# Nanobody recognition of a DUF1631 family protein

Target, a DUF1631 family protein from Pseudomonadota, possibly a single domain: MFARKTAAGHAELGERTLKLDLFTRRLLILIDGDRNRDQLQAFLGSHDIGPMLEQLVEHGLIEGDVSGGSGTAPVNGAAATPHSSSDSTGGALPARSAKELEMGRNFIINTLSTFTGPYAHADLMSEALKAPDQASLRELIPRWREALTVATKGKRLEELEQQLLKVI

Starting nanobody: EVQLVESGGGLVQPGGSLRLSCAASGFTFSTTPMAWFRQAPGKEREFVAESESEDTINYGASVVGRFTMSRDDSKNTVYLQMNSLRAEDTAVYYCAARLYERGLLVFVYWGQGTLVTVSS

Computed backbone of the complex, before any changes:
Amino acid sequence: MFARKTAAGHAELGERTLKLDLFTRRLLILIDGDRNRDQLQAFLGSHDIGPMLEQLVEHGLIEGDVSGGSGTAPVNGAAATPHSSSDSTGGALPARSAKELEMGRNFIINTLSTFTGPYAHADLMSEALKAPDQASLRELIPRWREALTVATKGKRLEELEQQLLKVI
Amino acid sequence: EVQLVESGGGLVQPGGSLRLSCAASGFTFSTTPMAWFRQAPGKEREFVAESESEDTINYGASVVGRFTMSRDDSKNTVYLQMNSLRAEDTAVYYCAARLYERGLLVFVYWGQGTLVTVSS
């Protein structure tokens, strides 16, 4: 059974009595019983979630299986409501499925949140969430890159951008 | 339809006070973290304060000790009491709501803003 928040975990999101690190608190938000460890690790990028999970279990904020290693549990949620995938692409952009665009949207938001926190680029994260199609997401790349330049080195940023371009 | 409507902005002298309000509708207010951001001309949007719950309020370093955020769940309204105002507090102040969307906790809704000008 995948990890999920306890009553104490839900309360901690509101009360903040434990002064959890930003990334540990982000992980707590993501734990909802629908994600295995590999899926959670993907949302937090290069930050090792092992110690964070141990901290959350130690404080009684989550329960369930947190020890799943490199298990193959692909995210297979079909979007019930469509981003319409009409073929109004701008020239030579690769075709992307609605699932790929959702992965790209989440990647933009997760990298901004992880590297810059929930506040510094809150408006850009909101724009990424609301972007309706591939072209709109692509338009955010220059601002996304600039935001991350402050927080990460050029080679690391190039790696992140290549990962993003695989899905948008 | 979600609406966030800020009010209470205006012109005030340094050292003065203002109280901003943000009336919210279209979502479950009592369980939603609400925040204030501000944007001065030519600058990026800056975090001011967030009420994650009635008892959990976070402040930006530049305003801690001078600004007080509060919320009234019965009126679906958040407030920002701004004291000891300085010229650098001049900005458009935005109300925002932070919701859980697609596995992410993001500021999804933003108001149109209210202008605060601090000038002698």
């Amino acid at each position: 059974m995948f990890a999920r928040k306890t009553a104490a975990g839900h309360a901690e999101l509101g009360e903040r009595t434990l002064k959890l690190d930003l990334f540990t608190r982000r992980l707590l938000i993501l734990i909802d019983g629908d994600r295995n460890r590999d899926q959670l690790q993907a949302f937090l990028g290069s930050h090792d979630i092992g110690p964070m999970l141990e901290q959350l279990v130690e404080h009684g904020l989550i329960e369930g299986d947190v020890s799943g290693g490199s298990g193959t549990a692909p995210v297979n949620g079909a979007a019930a409501t469509p981003h319409s995938s009409s073929d109004s692409t701008g020239g030579a952009l690769p075709a992307r499925s609605a699932k790929e665009l959702e992965m790209g949207r989440n990647f933009i938001i997760n990298t901004l949140s992880t590297f810059t926190g929930p506040y510094a680029h809150a408006d850009l994260m909101s724009e990424a969430l609301k972007a309706p199609d591939q072209a709109s997401l692509r338009e955010l790349i220059p601002r996304w890159r600039e935001a991350l330049t402050v927080a990460t080195k050029g080679k690391r940023l190039e790696e992140l951008e290549q990962q993003l371009l695989k899905v948008i | 339809e979600v609406q966030l409507v800020e009010s209470g902005g205006g012109l005030v002298q340094p050292g003065g006070s203002l109280r901003l309000s943000c009336a919210a509708s279209g979502f479950t207010f009592s369980t939603t973290p609400m925040a204030w951001f501000r944007q001065a001309p030519g600058k990026e949007r800056e975090f001011v304060a967030e009420s994650e719950s009635e008892d959990t309020i976070n402040y930006g370093a530049s305003v801690v000790g001078r600004f007080t955020m509060s919320r009234d769940d019965s009126k679906n309204t958040v407030y920002l009491q701004m004291n000891s105002l300085r010229a650098e507090d001049t900005a458009v102040y935005y109300c925002a709501a932070r919701l859980y969307e697609r596995g992410l906790l993001v500021f999804v809704y933003w108001g149109q803003g209210t202008l605060v000008t601090v000038s002698s």

The starting binder covers target Y119, in a loop, and neighbouring helical residues. Its framework residues F37, F47 and W110 lie over target Y119 or A122, while CDR3 reaches across target E102, N106, I109, S126, L129 and K130. Numbering is sequential along each chain rather than by an antibody scheme. All structures and changes in binding are computed, not measured.

## Step 1: D55T and V108A

Binder D55, in CDR2, has no stable contact. V108, in CDR3, rests on target L129 and forms a backbone hydrogen bond to K130. The pair is predicted to improve binding and becomes the current lead.

The binder shifts, and A108 keeps the hydrogen bond while giving up L129. T55 remains free. A smaller side chain at 108 may let the loop settle differently, but the contacts offer no clear explanation.

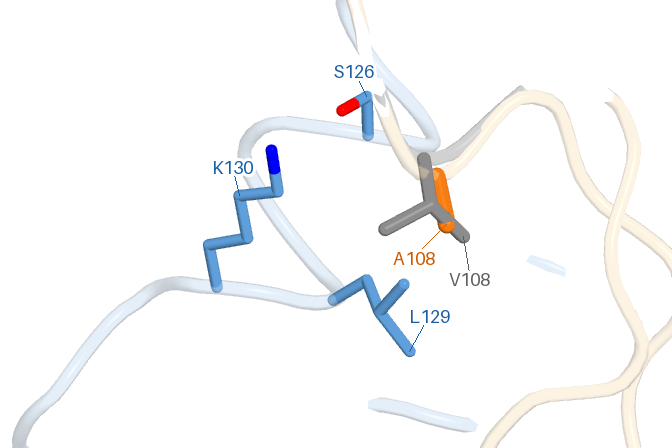
V108A beside target S126, L129 and K130, with the old side chain gray, the new one orange and target residues blue. Throughout, dashed lines are the polar contacts of just the one model drawn; only those that persist from model to model count as bonds in the text.

## Step 2: E50T and R98L

In CDR2, binder E50 lies against target Y119 and hydrogen bonds to it. R98, in CDR3, grazes target P118. Predicted affinity falls sharply, and the lead stands.

No reliable binding arrangement emerges. Threonine may be too short to serve Y119 as glutamate does, although losing the arginine could also matter.

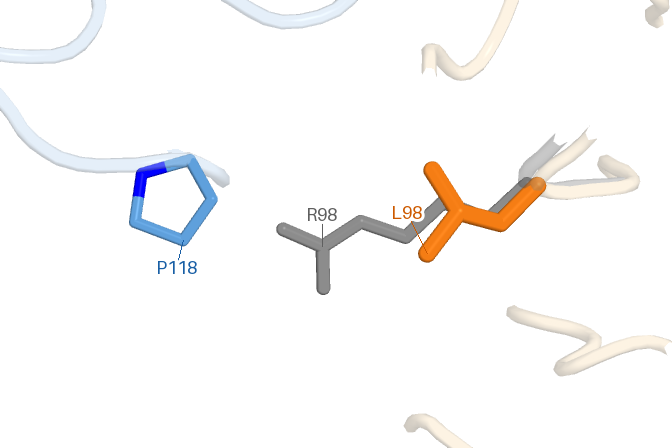
R98L near target P118.

## Step 3: E50D and E101N

Binder E50, the partner of target Y119, is shortened, and E101, which rests on target L129, loses its charge. These mutations are predicted to impair binding and are dropped.

Both new residues keep their predecessors' contacts, but the binder moves and its R102 leaves target R105. The shorter aspartate may preserve its hydrogen bond only by displacing the rest of the interface.

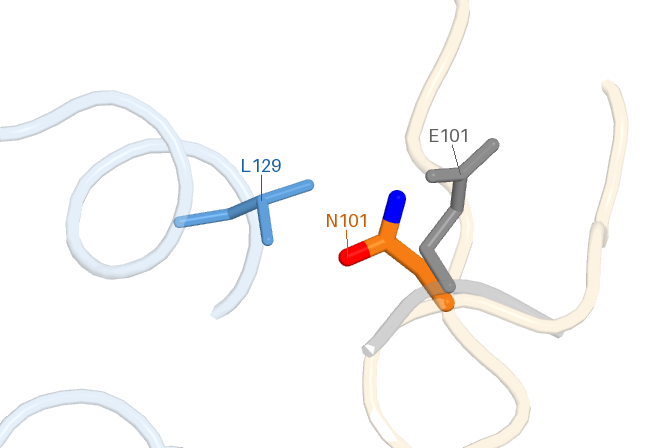
E101N beside target L129.

## Step 4: L99M, E101L and L104N

Within CDR3, L99 has no stable partner, E101 touches target L129, and L104 lies on target N106 and I109. Predicted affinity rises, and all three mutations enter the current lead.

N104 hydrogen bonds to target N106 while staying against I109, so an amide plausibly suits this partly polar spot. M99 meets target S46 and H47, and L101 brushes S46 and L129. In the shifted complex, binder P33 gains target F23, and Y100 gains target D48 and M52. The credit cannot be divided among the mutations.

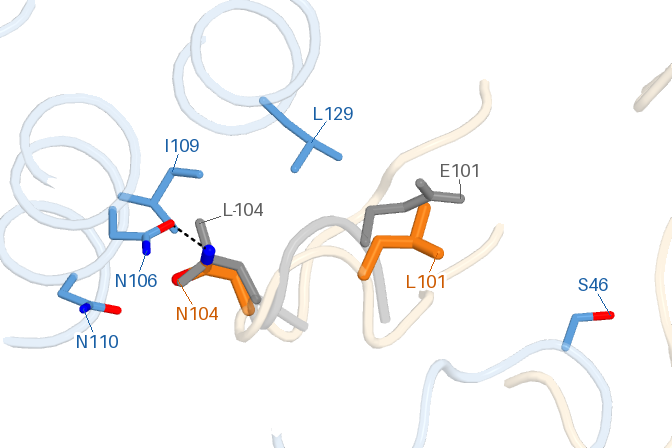
L104N and E101L with target S46, N106, I109 and L129.

## Step 5: Y100W and Y109Q

Binder Y100 now sits against target D21, H47 and M52, with backbone hydrogen bonds to H47 and D48. Binder Y109 has no lasting contact. The substitutions are predicted to impair binding severely and are discarded.

Neither new residue holds the target, and as the binder moves, its R102 loses target L129. The larger indole may not fit where tyrosine does, or Y109 may help shape CDR3.

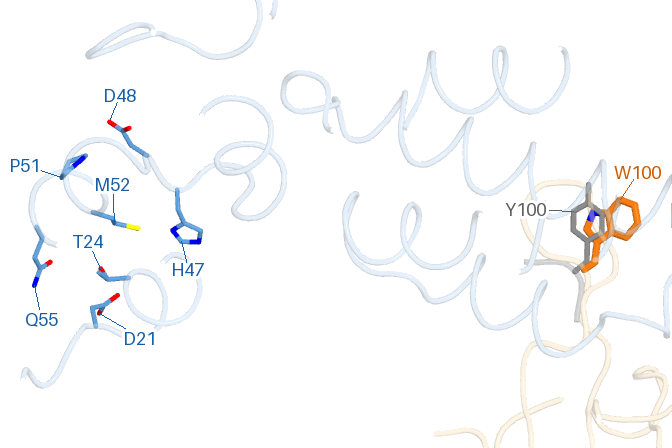
Y100W near target D21, H47, D48 and M52.

## Step 6: F27L and N104K

F27, in CDR1, skims target S46, while binder N104 hydrogen bonds to target N106 and touches I109. The variant has lower predicted affinity, leaving the lead unchanged.

L27 finds no partner. K104 lies along target N106, I109 and N110 without the hydrogen bond, and binder Y100 loses its backbone link to target D48. Wider contact apparently does not compensate for these polar losses.

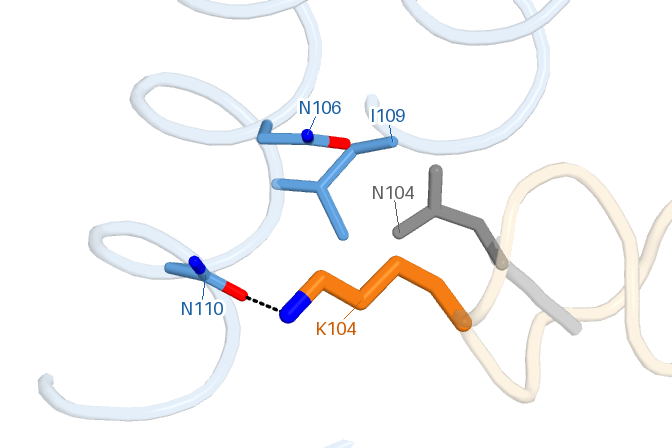
N104K beside target N106, I109 and N110.

## Step 7: T56N, Y100R and N104L

Binder T56, in CDR2, has no stable contact. Y100 occupies the target patch around H47, and N104 bridges target N106 and I109. Together the mutations are predicted to impair binding, so none is kept.

N56 and R100 hold nothing, and L104 touches only target N106. Binder E44 also approaches the like-charged target E146. Losing both the aromatic contacts and the amide's hydrogen bond is a likely cause.

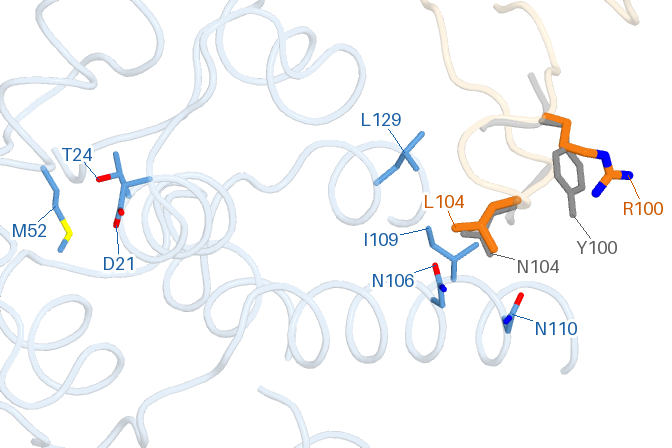
Y100R and N104L with target D21, M52, N106 and I109.

## Step 8: Y100E and N104M

The same two CDR3 positions change: Y100, against target D21, H47 and M52, and N104, bonded to target N106. Predicted affinity falls steeply, and the lead is retained.

The complex cannot be modelled with confidence. Glutamate would put negative charge near target D21 and D48, and methionine cannot reproduce the amide's hydrogen bonding; either could contribute.

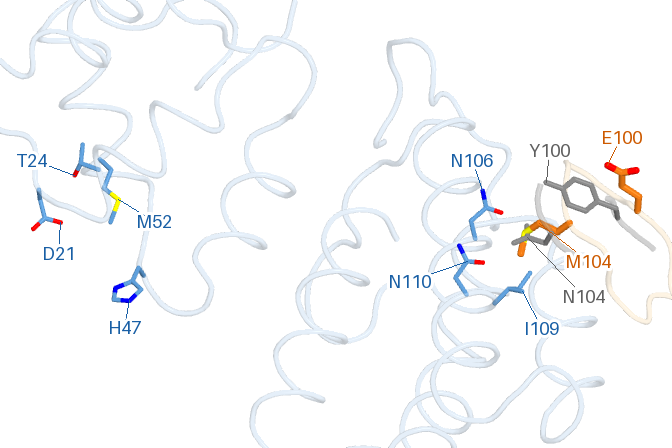
Y100E and N104M near target D21, H47, N106 and I109.

## Step 9: E50F and R102A

Binder E50 hydrogen bonds to target Y119. Binder R102 forms a salt bridge with target E102, lies against the like-charged R105, and hydrogen bonds to the L129 backbone. This pair is predicted to impair binding greatly and is set aside.

No dependable placement is found, probably because neither phenylalanine nor alanine can supply these polar side-chain interactions.

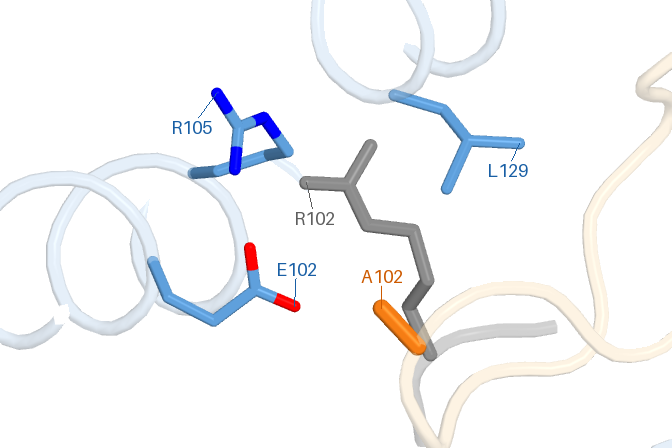
R102A near target E102, R105 and L129.

## Step 10: T28E, T31D and E52I

In CDR1, T28 touches target G45 and hydrogen bonds to S46, while T31 makes a backbone hydrogen bond to target H47. Binder E52, in CDR2, grazes target Y119. Predicted affinity falls, so the lead stays.

The binder repositions, with E28 on target F43, D31 in a salt bridge with target R26, and I52 free. The new ion pair seems insufficient to offset the lost hydrogen bonds, including both from the backbone of binder Y100.

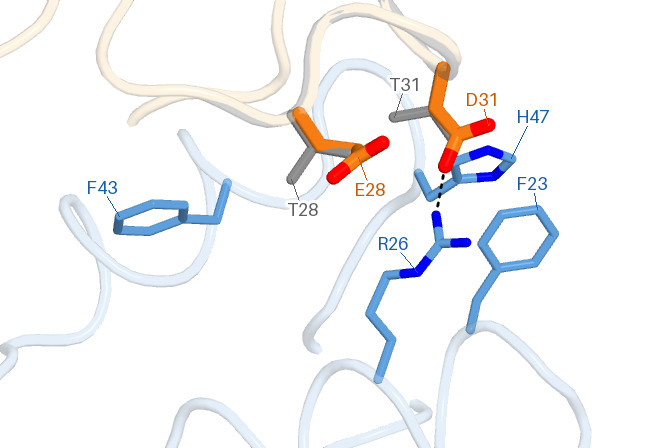
T31D and T28E with target F23, R26, F43 and H47.

## Step 11: R102M and G103P

Binder R102 links target E102 and L129, and its neighbour G103 lightly touches target P51. A large fall in affinity is predicted, and both mutations are dropped.

The binder has no convincing position on the target. Methionine retains length but cannot form the salt bridge, and proline may forbid a loop conformation that glycine allows.

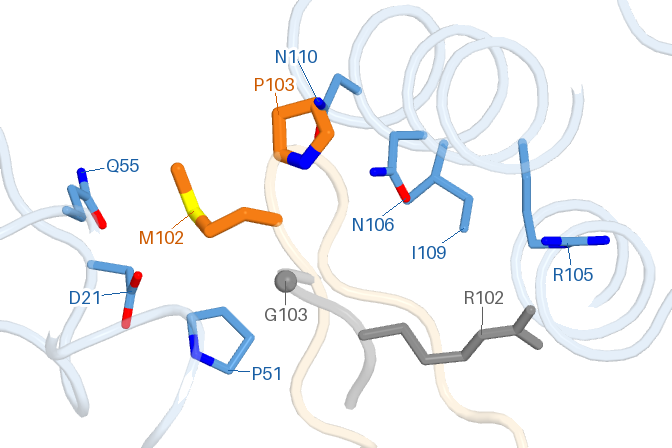
R102M and G103P near target P51, R105 and N106.

## Step 12: N104D and F107V

Binder N104 hydrogen bonds to target N106. F107, also in CDR3, covers target Y119 and A122 and makes a backbone hydrogen bond to S126. The changes are predicted to impair binding strongly, and the lead holds.

Modelling yields no trustworthy complex. Valine probably cannot fill the ring's space, while aspartate trades the amide's hydrogen-bond donor for a charge beside the nonpolar target I109.

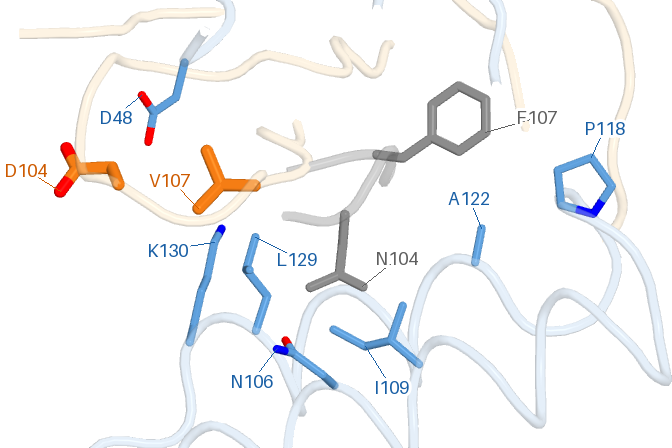
N104D and F107V with target N106, I109, P118 and A122.

## Step 13: P33L, R102K and Y109W

P33, in CDR1, rests on target F23, binder R102 pairs with target E102, and binder Y109 has no stable partner. Predicted affinity falls markedly, and the variant is discarded.

The binder moves, and none of the new residues maintains a contact. Lysine keeps the charge, so arginine's reach and multiple hydrogen-bond donors may matter too, though the accompanying mutations obscure its role.

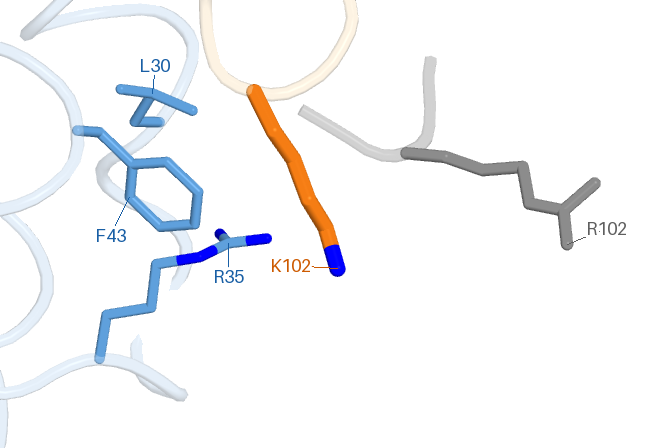
R102K with target L30, R35 and F43.

## Step 14: E52K and E54P

Both positions lie in CDR2, where E52 only brushes target Y119 and E54 has no lasting contact. The mutations are predicted to improve binding, and this design becomes the current lead.

K52 forms a salt bridge with target E15 and both touches and hydrogen bonds to T17. P54 grazes target H59. CDR1 moves onto target T6, A7 and A8, while binder Y100 leaves target H47. Charge complementarity with E15 is a plausible reason, though proline may also help by stiffening CDR2.

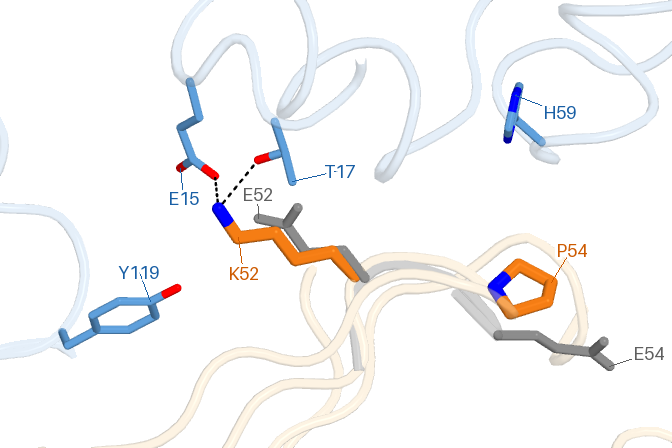
E52K and E54P with target E15, T17, H59 and Y119.

## Step 15: P33L and E50Q

Binder P33 now lies on target A7 and A8. Binder E50 still hydrogen bonds to target Y119 but is close to the like-charged E15. Predicted affinity falls substantially, leaving the lead in place.

No credible complex forms in the model. Glutamine should relieve the repulsion, yet it may be a poorer acceptor for Y119, and leucine may crowd the target's alanines.

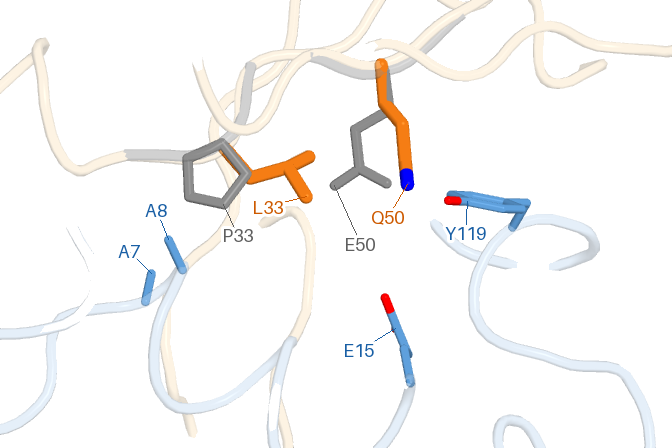
E50Q and P33L near target A7, A8, E15 and Y119.

## Step 16: E50Y, R98H and F107T

Binder E50 and F107 both contact target Y119, and binder R98 now forms a salt bridge with target E15. The combination is predicted to impair binding heavily and is not adopted.

The binder's placement becomes uncertain. The likely cause is disruption on both sides of Y119, together with replacement of arginine by a shorter, mostly neutral histidine.

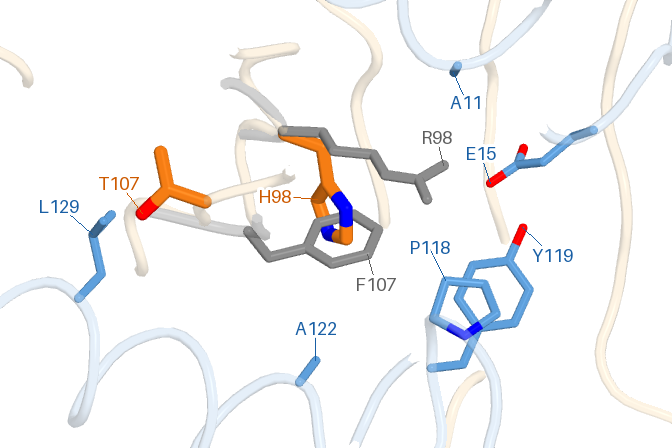
F107T and R98H with target E15, Y119, A122 and L129.

## What the target favors

The best design comes from step 14 and carries E52K, E54P, D55T, L99M, E101L, L104N and V108A: EVQLVESGGGLVQPGGSLRLSCAASGFTFSTTPMAWFRQAPGKEREFVAESKSPTTINYGASVVGRFTMSRDDSKNTVYLQMNSLRAEDTAVYYCAARMYLRGNLVFAYWGQGTLVTVSS

Its predicted binding is much better than that of the start, with moderate confidence in the modelled interface.

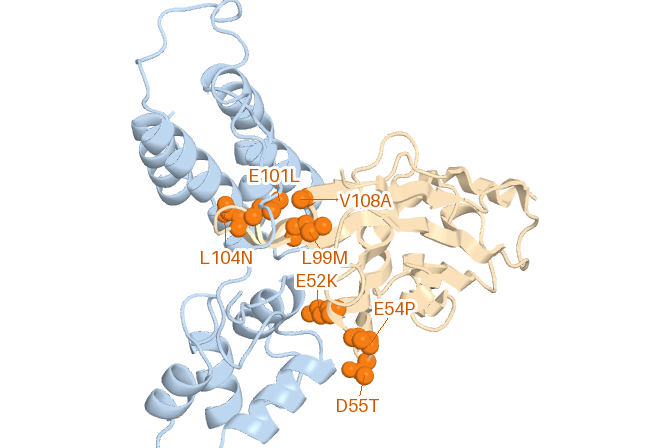
The final complex, with the target pale blue, the binder pale orange and side chains that differ from the start as orange spheres.

The predictions favor aromatic cover over target Y119 and A122, supplied by binder F37, F47, F107 and W110, with glutamate at 50 hydrogen bonding to Y119. They favor positive partners for the target's acids: binder K52 and R98 for E15, and R102 for E102. Along the target's helices, binder N104 offers a neutral amide to N106, V106 gives nonpolar contact with I109, M125 and L129, and the backbone at 107 and 108 bonds to S126 and K130. Compact binder P33 fits against target A7 and A8, and Y100 finishes against target H10.

The predictions argue against replacing binder P33, E50, Y100 or R102, shrinking F107, or putting charged or purely nonpolar side chains at 104, and even conservative exchanges appear among the poorer variants. Because every step combines mutations and the binder often shifts, each single-position preference remains an inference.